Tuning a minibinder against an LprI-like protein from Thiothrix

The target is a lysozyme inhibitor LprI-like N-terminal domain-containing protein from Thiothrix; the sequence used here may cover just one domain.

Target sequence: MHQYFAPVAAAMLLATSAQARDAMNTIDLNTESCLSTNQSTAGMLECFTHAEQEWDTELNRVYKALQSKLKPAGQDALKQAQRAWIAHRDKEFELINAVHAQLDGTMWIAVMANKRADVVKGRAMALQAYFDLLTEGEPS

The starting minibinder, 66 residues long: DDEPFTIEEFERQMAAYLAKMRELAEESSPEDAEAIEALVADNLKDFLRLYRAFLARQEKEERKKQ

The predicted pose of the binder on its target:
Amino acid sequence: MHQYFAPVAAAMLLATSAQARDAMNTIDLNTESCLSTNQSTAGMLECFTHAEQEWDTELNRVYKALQSKLKPAGQDALKQAQRAWIAHRDKEFELINAVHAQLDGTMWIAVMANKRADVVKGRAMALQAYFDLLTEGEPS
Amino acid sequence: DDEPFTIEEFERQMAAYLAKMRELAEESSPEDAEAIEALVADNLKDFLRLYRAFLARQEKEERKKQ
């Protein structure tokens, strides 16, 4: 009956993972809800632009969370990696914009915006994976 | 100009893209054709995301008419 140490620790770890998954799932659900009611070119562009902003907010939260779990050398490595990623993101956005400006059909404007949002989402997920590794098995 | 996309317009643009990419892959080396197929798969993911949103809206509007 009293297996509180093992089941509680497993439940707390799963709840932590579920909390992170729920936050990221909420962003995706917000985007899908926006798209279901905003299906013009401008409307879809706004949905994905908002999604990019939500993922940027999530990325900043995860960055701080991961930073708090790293030793000073790891904190410096994270800072340098993030600065390099920001430079890469900006160039990736330039490429995305340039490619899609040459495509026929206004649907590509929405695809472009989704690809930009996905760039930020991918980074947030990568940092979350590192955070999850460092907090695996930790008590709450 | 800012009219909602019809499902027919999504299908037309998706079909045009696939036809163009098929022609390009047929004219390419096997290595380049593989890269083209990966690009197509990525763009289809985005098209299908938009298509699902249209289907969800259409379903929602049909339920309101009950």

The site is mostly helical and draws on two stretches of the target, roughly D28 to F48 and H100 to D118. Each trial mutates the working design, meaning the best binder so far. All structures and changes in binding described here come from calculation, not experiment.

1. Q: What do P4H/F5L do in the binder's opening loop? A: Predicted affinity falls. The pair replaces a rigid proline and shrinks an aromatic side chain, but neither this variant nor the starting design can be placed reliably on the target, so contacts offer no explanation. The starting sequence remains the working design.

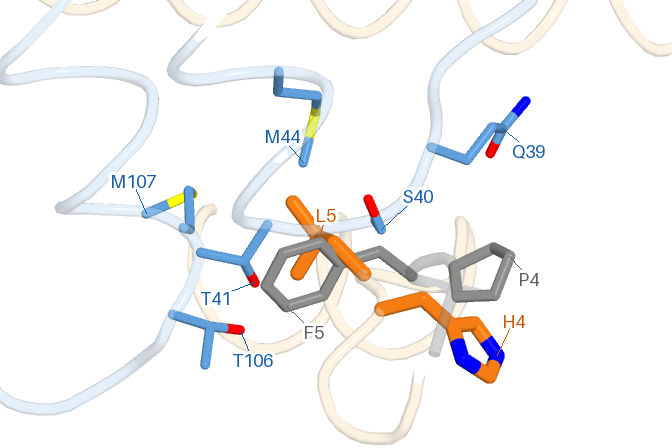
P4H/F5L near target Q39, T41 and M107, with old side chains gray, new ones orange and target residues blue. Throughout, dashed lines are the polar contacts of just the one model drawn; the text counts only contacts that most of the models share.

2. Q: How do N43H/R57G fare in the binder's second helix? A: Predicted affinity rises, and both mutations are kept. The binder now has a credible pose, with H43 hydrogen bonding to target H100 and resting against target W108 and K115. Binder G57 only grazes target S36 and Q39. A polar ring plausibly suits the partly aromatic patch, though removing the long arginine may also help.

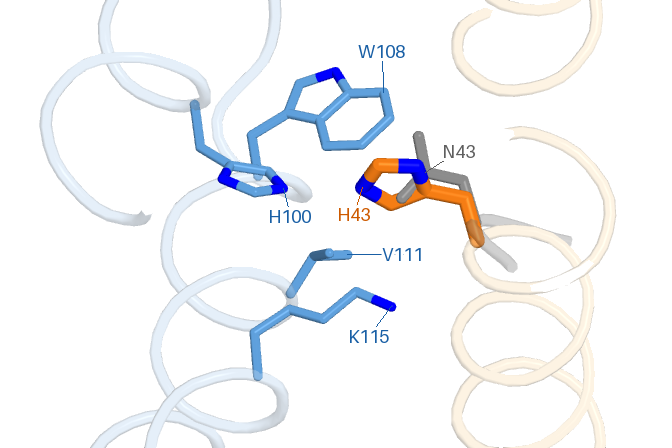
N43H beside target H100, W108, V111 and K115.

3. Q: What about F5M/A53G, in the loop and second helix? A: The calculation favors them, and they join the working design. Binder M5 keeps the backbone hydrogen bond to target Q39 and contact with target T106 and M107, while trading target T41 for M44. Binder G53 gives up alanine's packing against target L35 and its backbone bond to target Q39. Elsewhere, binder D2 gains a hydrogen bond to target T41. Flexible methionine may help the loop settle, but neither mutation is tested alone.

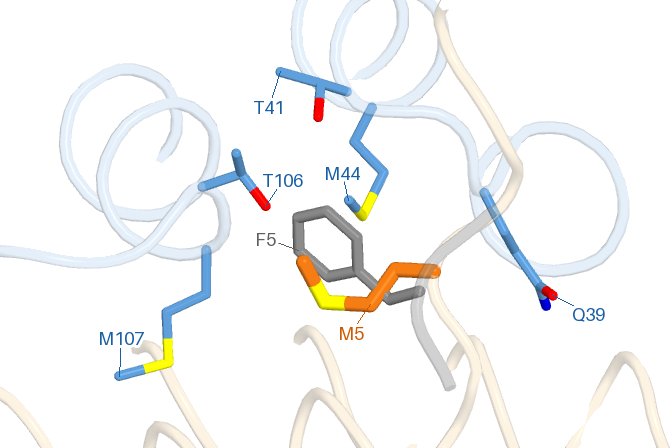
F5M among target Q39, M44, T106 and M107.

4. Q: What happens with D42E/F47V in the second helix? A: Predicted affinity falls sharply, and the pair is discarded. Beforehand, binder D42 forms a salt bridge with target K115, and binder F47 lies against target M107, W108 and V111. Afterward, no dependable pose remains. Valine may be too small to cover that hydrophobic patch, and the longer glutamate may misplace the charge.

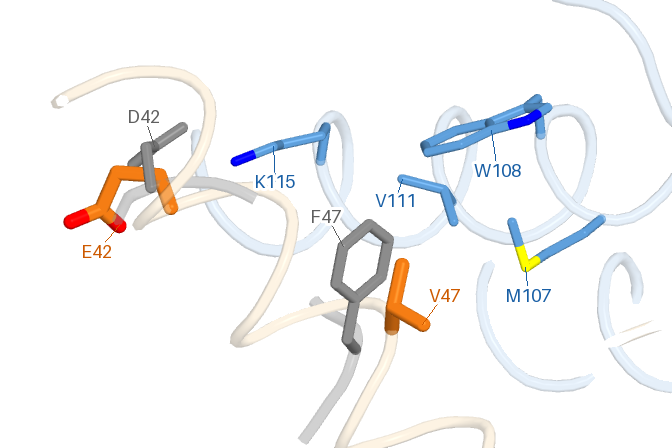
D42E/F47V with target M107, W108, V111 and K115.

5. Q: How does the loop take E3Q/P4Y? A: The pair is disfavored and dropped. Binder Q3 makes backbone hydrogen bonds with target T41, which the glutamate hardly reaches, and binder Y4 extends proline's contact with target Q39 to S40. However, binder D2 loses its hydrogen bonding and packing with target T41. The new contacts may not repay that loss.

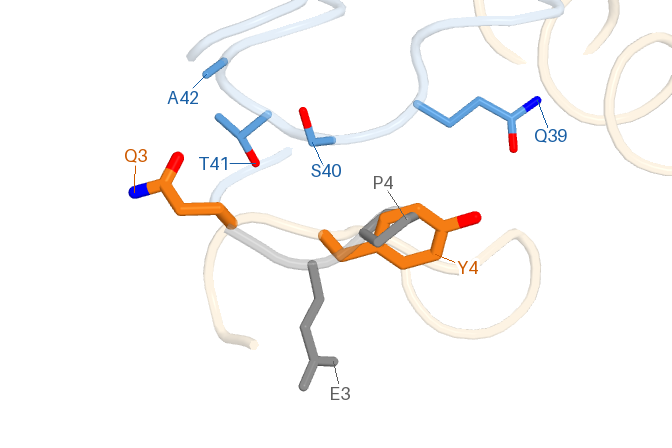
E3Q/P4Y alongside target Q39, S40, T41 and A42.

6. Q: What comes of Q13E/M14F in the first helix? A: Predicted affinity is about unchanged, so the working design stays. Like glutamine, binder E13 hydrogen bonds to the backbone of target T106 and M107. Binder F14 meets target M107 more fully than methionine does, but binder D2 again lets go of target T41. Gains and losses may cancel.

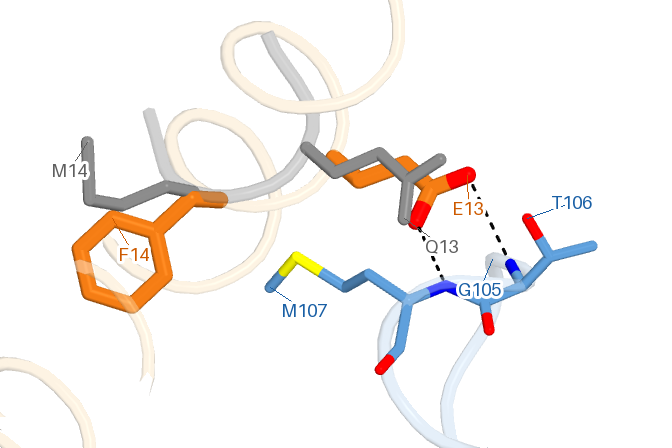
Q13E/M14F next to target G105, T106 and M107.

7. Q: Where do D42L/G57A in the second helix lead? A: Predicted affinity falls, and neither is kept. Binder L42 exchanges the salt bridge to target K115 for a backbone hydrogen bond, while binder A57 reaches target Q39. Binder K45 gains a salt bridge with target D118, but binder H43 loses its hydrogen bond to target H100. Removing the acid beside the target lysine is a plausible cost, though alanine may contribute.

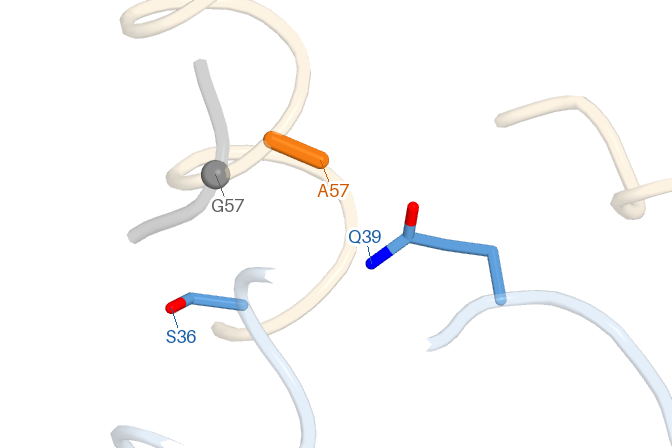
G57A near target S36 and Q39.

8. Q: And A56S/G57P, late in the same helix? A: The calculation disfavors them, leaving the working design as it is. Both binder positions lose their light touch on target S36, and binder K60 loses its hydrogen bond to that serine. Proline lacks the backbone NH that a helix relies on, so it may distort this stretch.

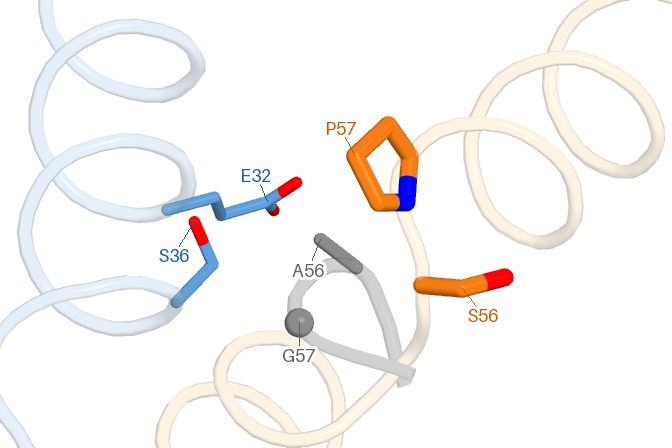
A56S/G57P with target E32 and S36.

9. Q: What is the effect of F10L/M14F in the first helix? A: Predicted affinity rises greatly, and this becomes the working design. Binder L10 preserves the contact with target M107, and binder F14 turns a glancing contact with that methionine into real packing. Moving the aromatic ring one turn along the helix may improve the fit. Since M14F brings no net gain alongside Q13E, either L10 or the combination may matter. The contacts do not explain the size of the gain, and some disappear, including binder M5 against target M44.

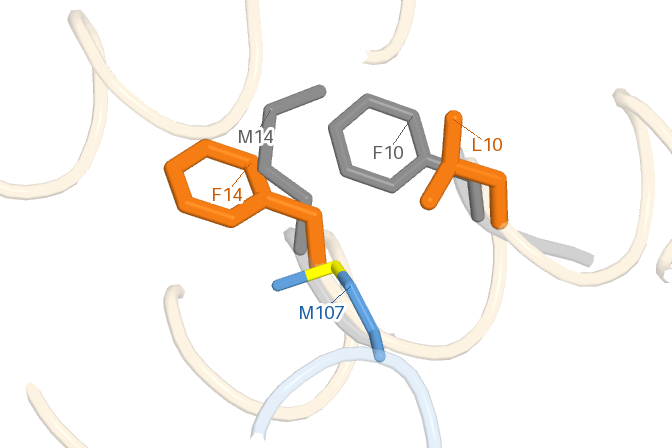
F10L/M14F beside target M107.

10. Q: How do E3R/D46S, in the loop and second helix, compare? A: Predicted affinity falls, so both are set aside. Binder position 3 only brushes target S40 either way. Binder S46 retains aspartate's contact with target V111 and hydrogen bond to target N114, but loses the packing and salt bridge with target K115. Removing an acid near target D118, which now pairs with binder R49, apparently does not compensate.

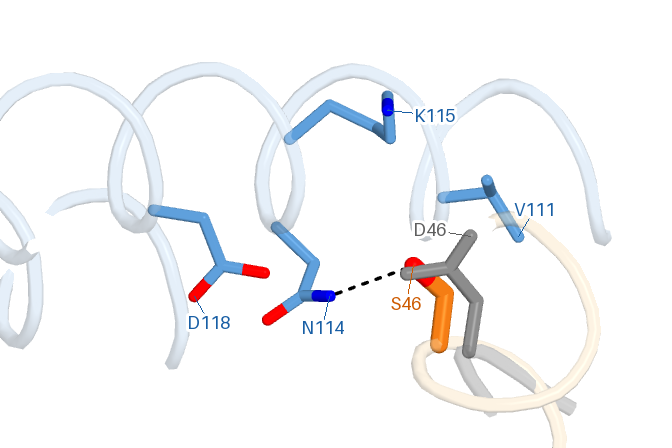
D46S among target V111, N114, K115 and D118.

11. Q: What if the serine comes with a first-helix mutation, as I7L/D46S? A: This pair is also disfavored and not retained. Binder position 7 has no lasting target contact with either side chain. Binder S46 again loses target K115 while binder R49 gains target D118. The same result with different partners points to D46S as the likely cause.

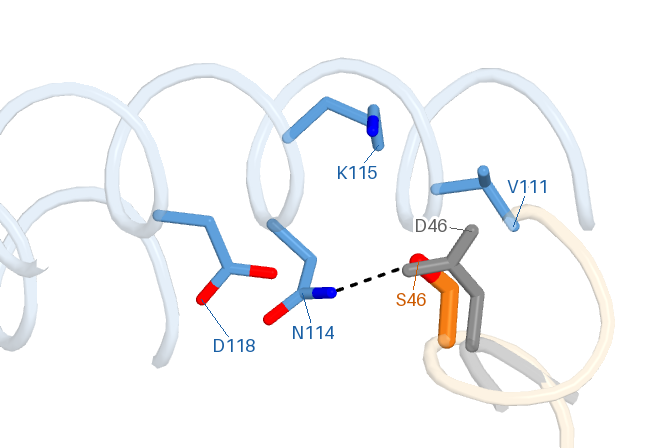
D46S facing target V111, N114, K115 and D118.

12. Q: What follows from Y17L/H43L, one in each helix? A: Predicted affinity falls steeply, and the working design stands. Binder L17 still lies against target W108, as tyrosine does. Binder L43 loses histidine's hydrogen bond and packing with target H100 and only skims target W108. That suggests a need for the polar ring, although the smaller side chain at binder position 17 may share the blame.

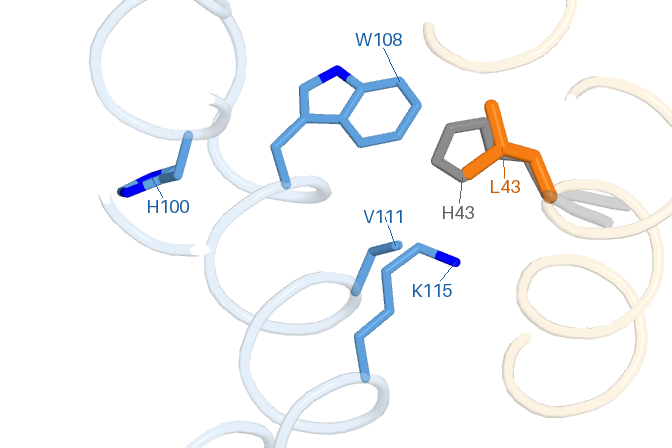
H43L near target H100, W108, V111 and K115.

13. Q: How does the design respond to Q13E/F54L, also split between the helices? A: The calculation strongly disfavors the pair, and it is dropped. Binder E13 keeps glutamine's contacts and adds a hydrogen bond to target T106. Binder L54 still meets target Q39 but, unlike phenylalanine, misses target M44. Lost hydrophobic reach seems the likelier cause, since Q13E is tolerated in trial 6, albeit in a different background.

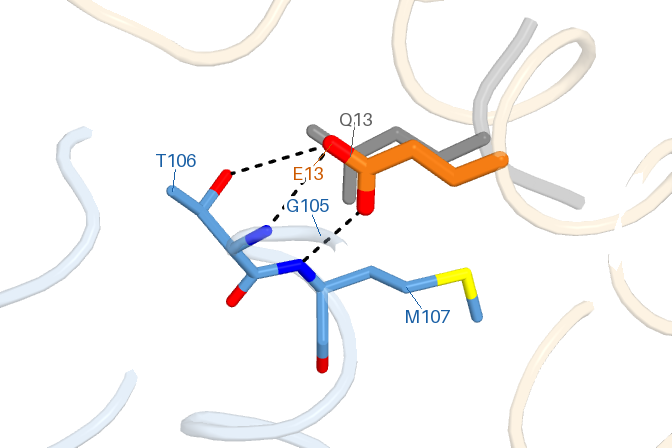
Q13E beside target G105, T106 and M107.

14. Q: What do D2T/F14Y change in the loop and first helix? A: Predicted affinity holds roughly level, and neither is adopted. Binder T2 loses aspartate's hydrogen bonds to target S40, T41 and A42, but binder D1 gains a backbone bond with target A42, perhaps compensating. Binder Y14 sits against target M107 as phenylalanine does.

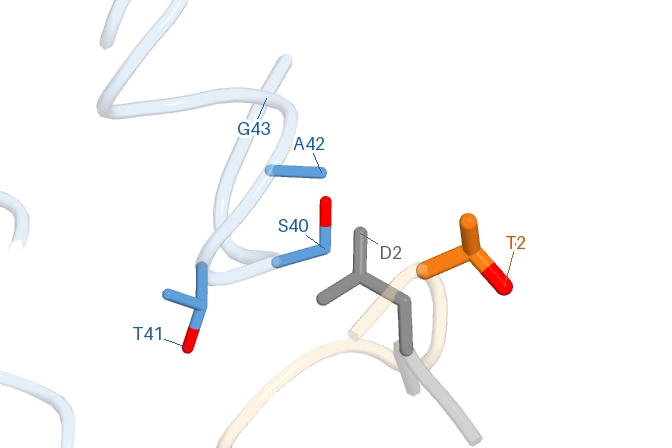
D2T alongside target S40, T41, A42 and G43.

15. Q: How do Q13Y/Y17F play out in the first helix? A: There is a large fall in predicted affinity, and both are rejected. In the working design, binder Q13 hydrogen bonds to the backbone of target T106 and M107, and binder Y17 leans on target W108. The variant's placement is too uncertain to read contacts from. A bulky tyrosine may not fit so near the target backbone, but the hydroxyl lost from binder position 17 could also matter.

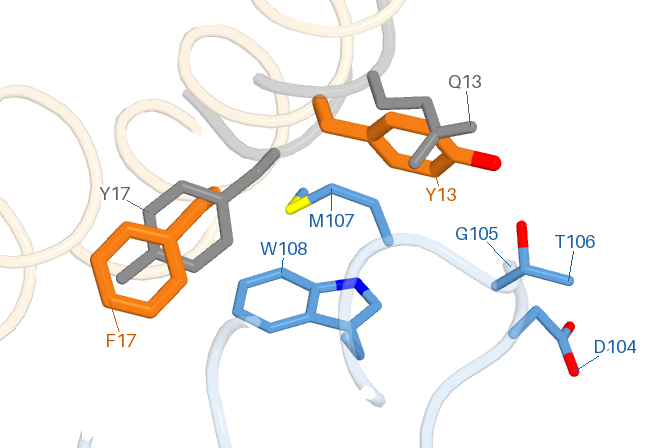
Q13Y/Y17F with target G105, T106, M107 and W108.

16. Q: What happens when loop and second-helix acids become amides, with D2Q/D46N? A: The pair is heavily disfavored and not carried forward. No reliable pose replaces the one in which binder D2 hydrogen bonds to target S40 through A42 and binder D46 pairs with target K115. Asparagine has nearly aspartate's shape without its charge, so the result fits the D46S trials, though D2Q may add to the loss.

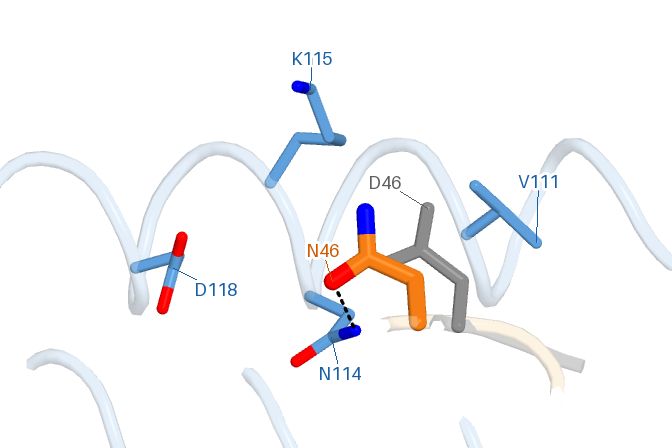
D46N next to target V111, N114, K115 and D118.

The best design overall comes from trial 9 and carries F5M/F10L/M14F/N43H/A53G/R57G. Its predicted affinity is far above that of the start, and its interface is modelled with confidence.

Final sequence: DDEPMTIEELERQFAAYLAKMRELAEESSPEDAEAIEALVADHLKDFLRLYRGFLAGQEKEERKKQ

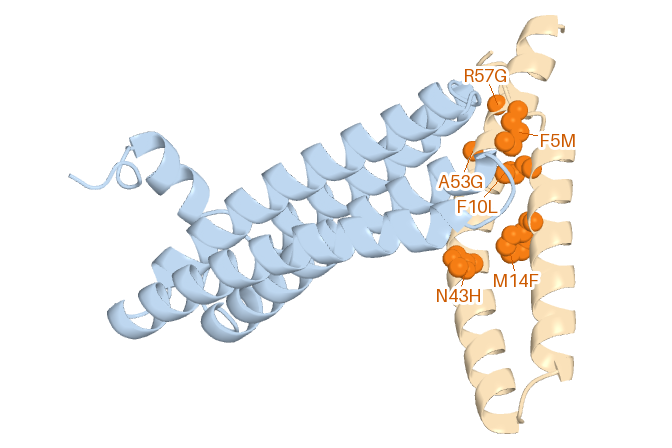
The final complex, with the target pale blue, the binder pale orange and side chains that differ from the start as orange spheres.

So what does this target want? Because the mutations come in pairs, individual preferences remain inferences. The predictions favor hydrophobic cover for target M107, supplied by binder L10, F47 and an aromatic ring at position 14, either phenylalanine or tyrosine. They also favor keeping binder Y17 against target W108 and binder F54 within reach of target M44.

Around that core, the predictions favor specific polar partners: binder H43 for target H100, binder aspartates at 42 and 46 for target K115, and a slender hydrogen-bonding side chain such as binder Q13 for the backbone of target T106 and M107. In the loop, the favored design holds target Q39 through binder P4 and the backbone of M5, while binder position 2 appears to accept threonine. Glycines at binder positions 53 and 57 suit the stretch passing target S36.

The changes to avoid, by these predictions, are neutralizing binder D42 or D46, replacing binder H43, F47 or F54 with aliphatic side chains such as leucine or valine, placing a bulky ring at binder position 13, and putting proline late in the second helix.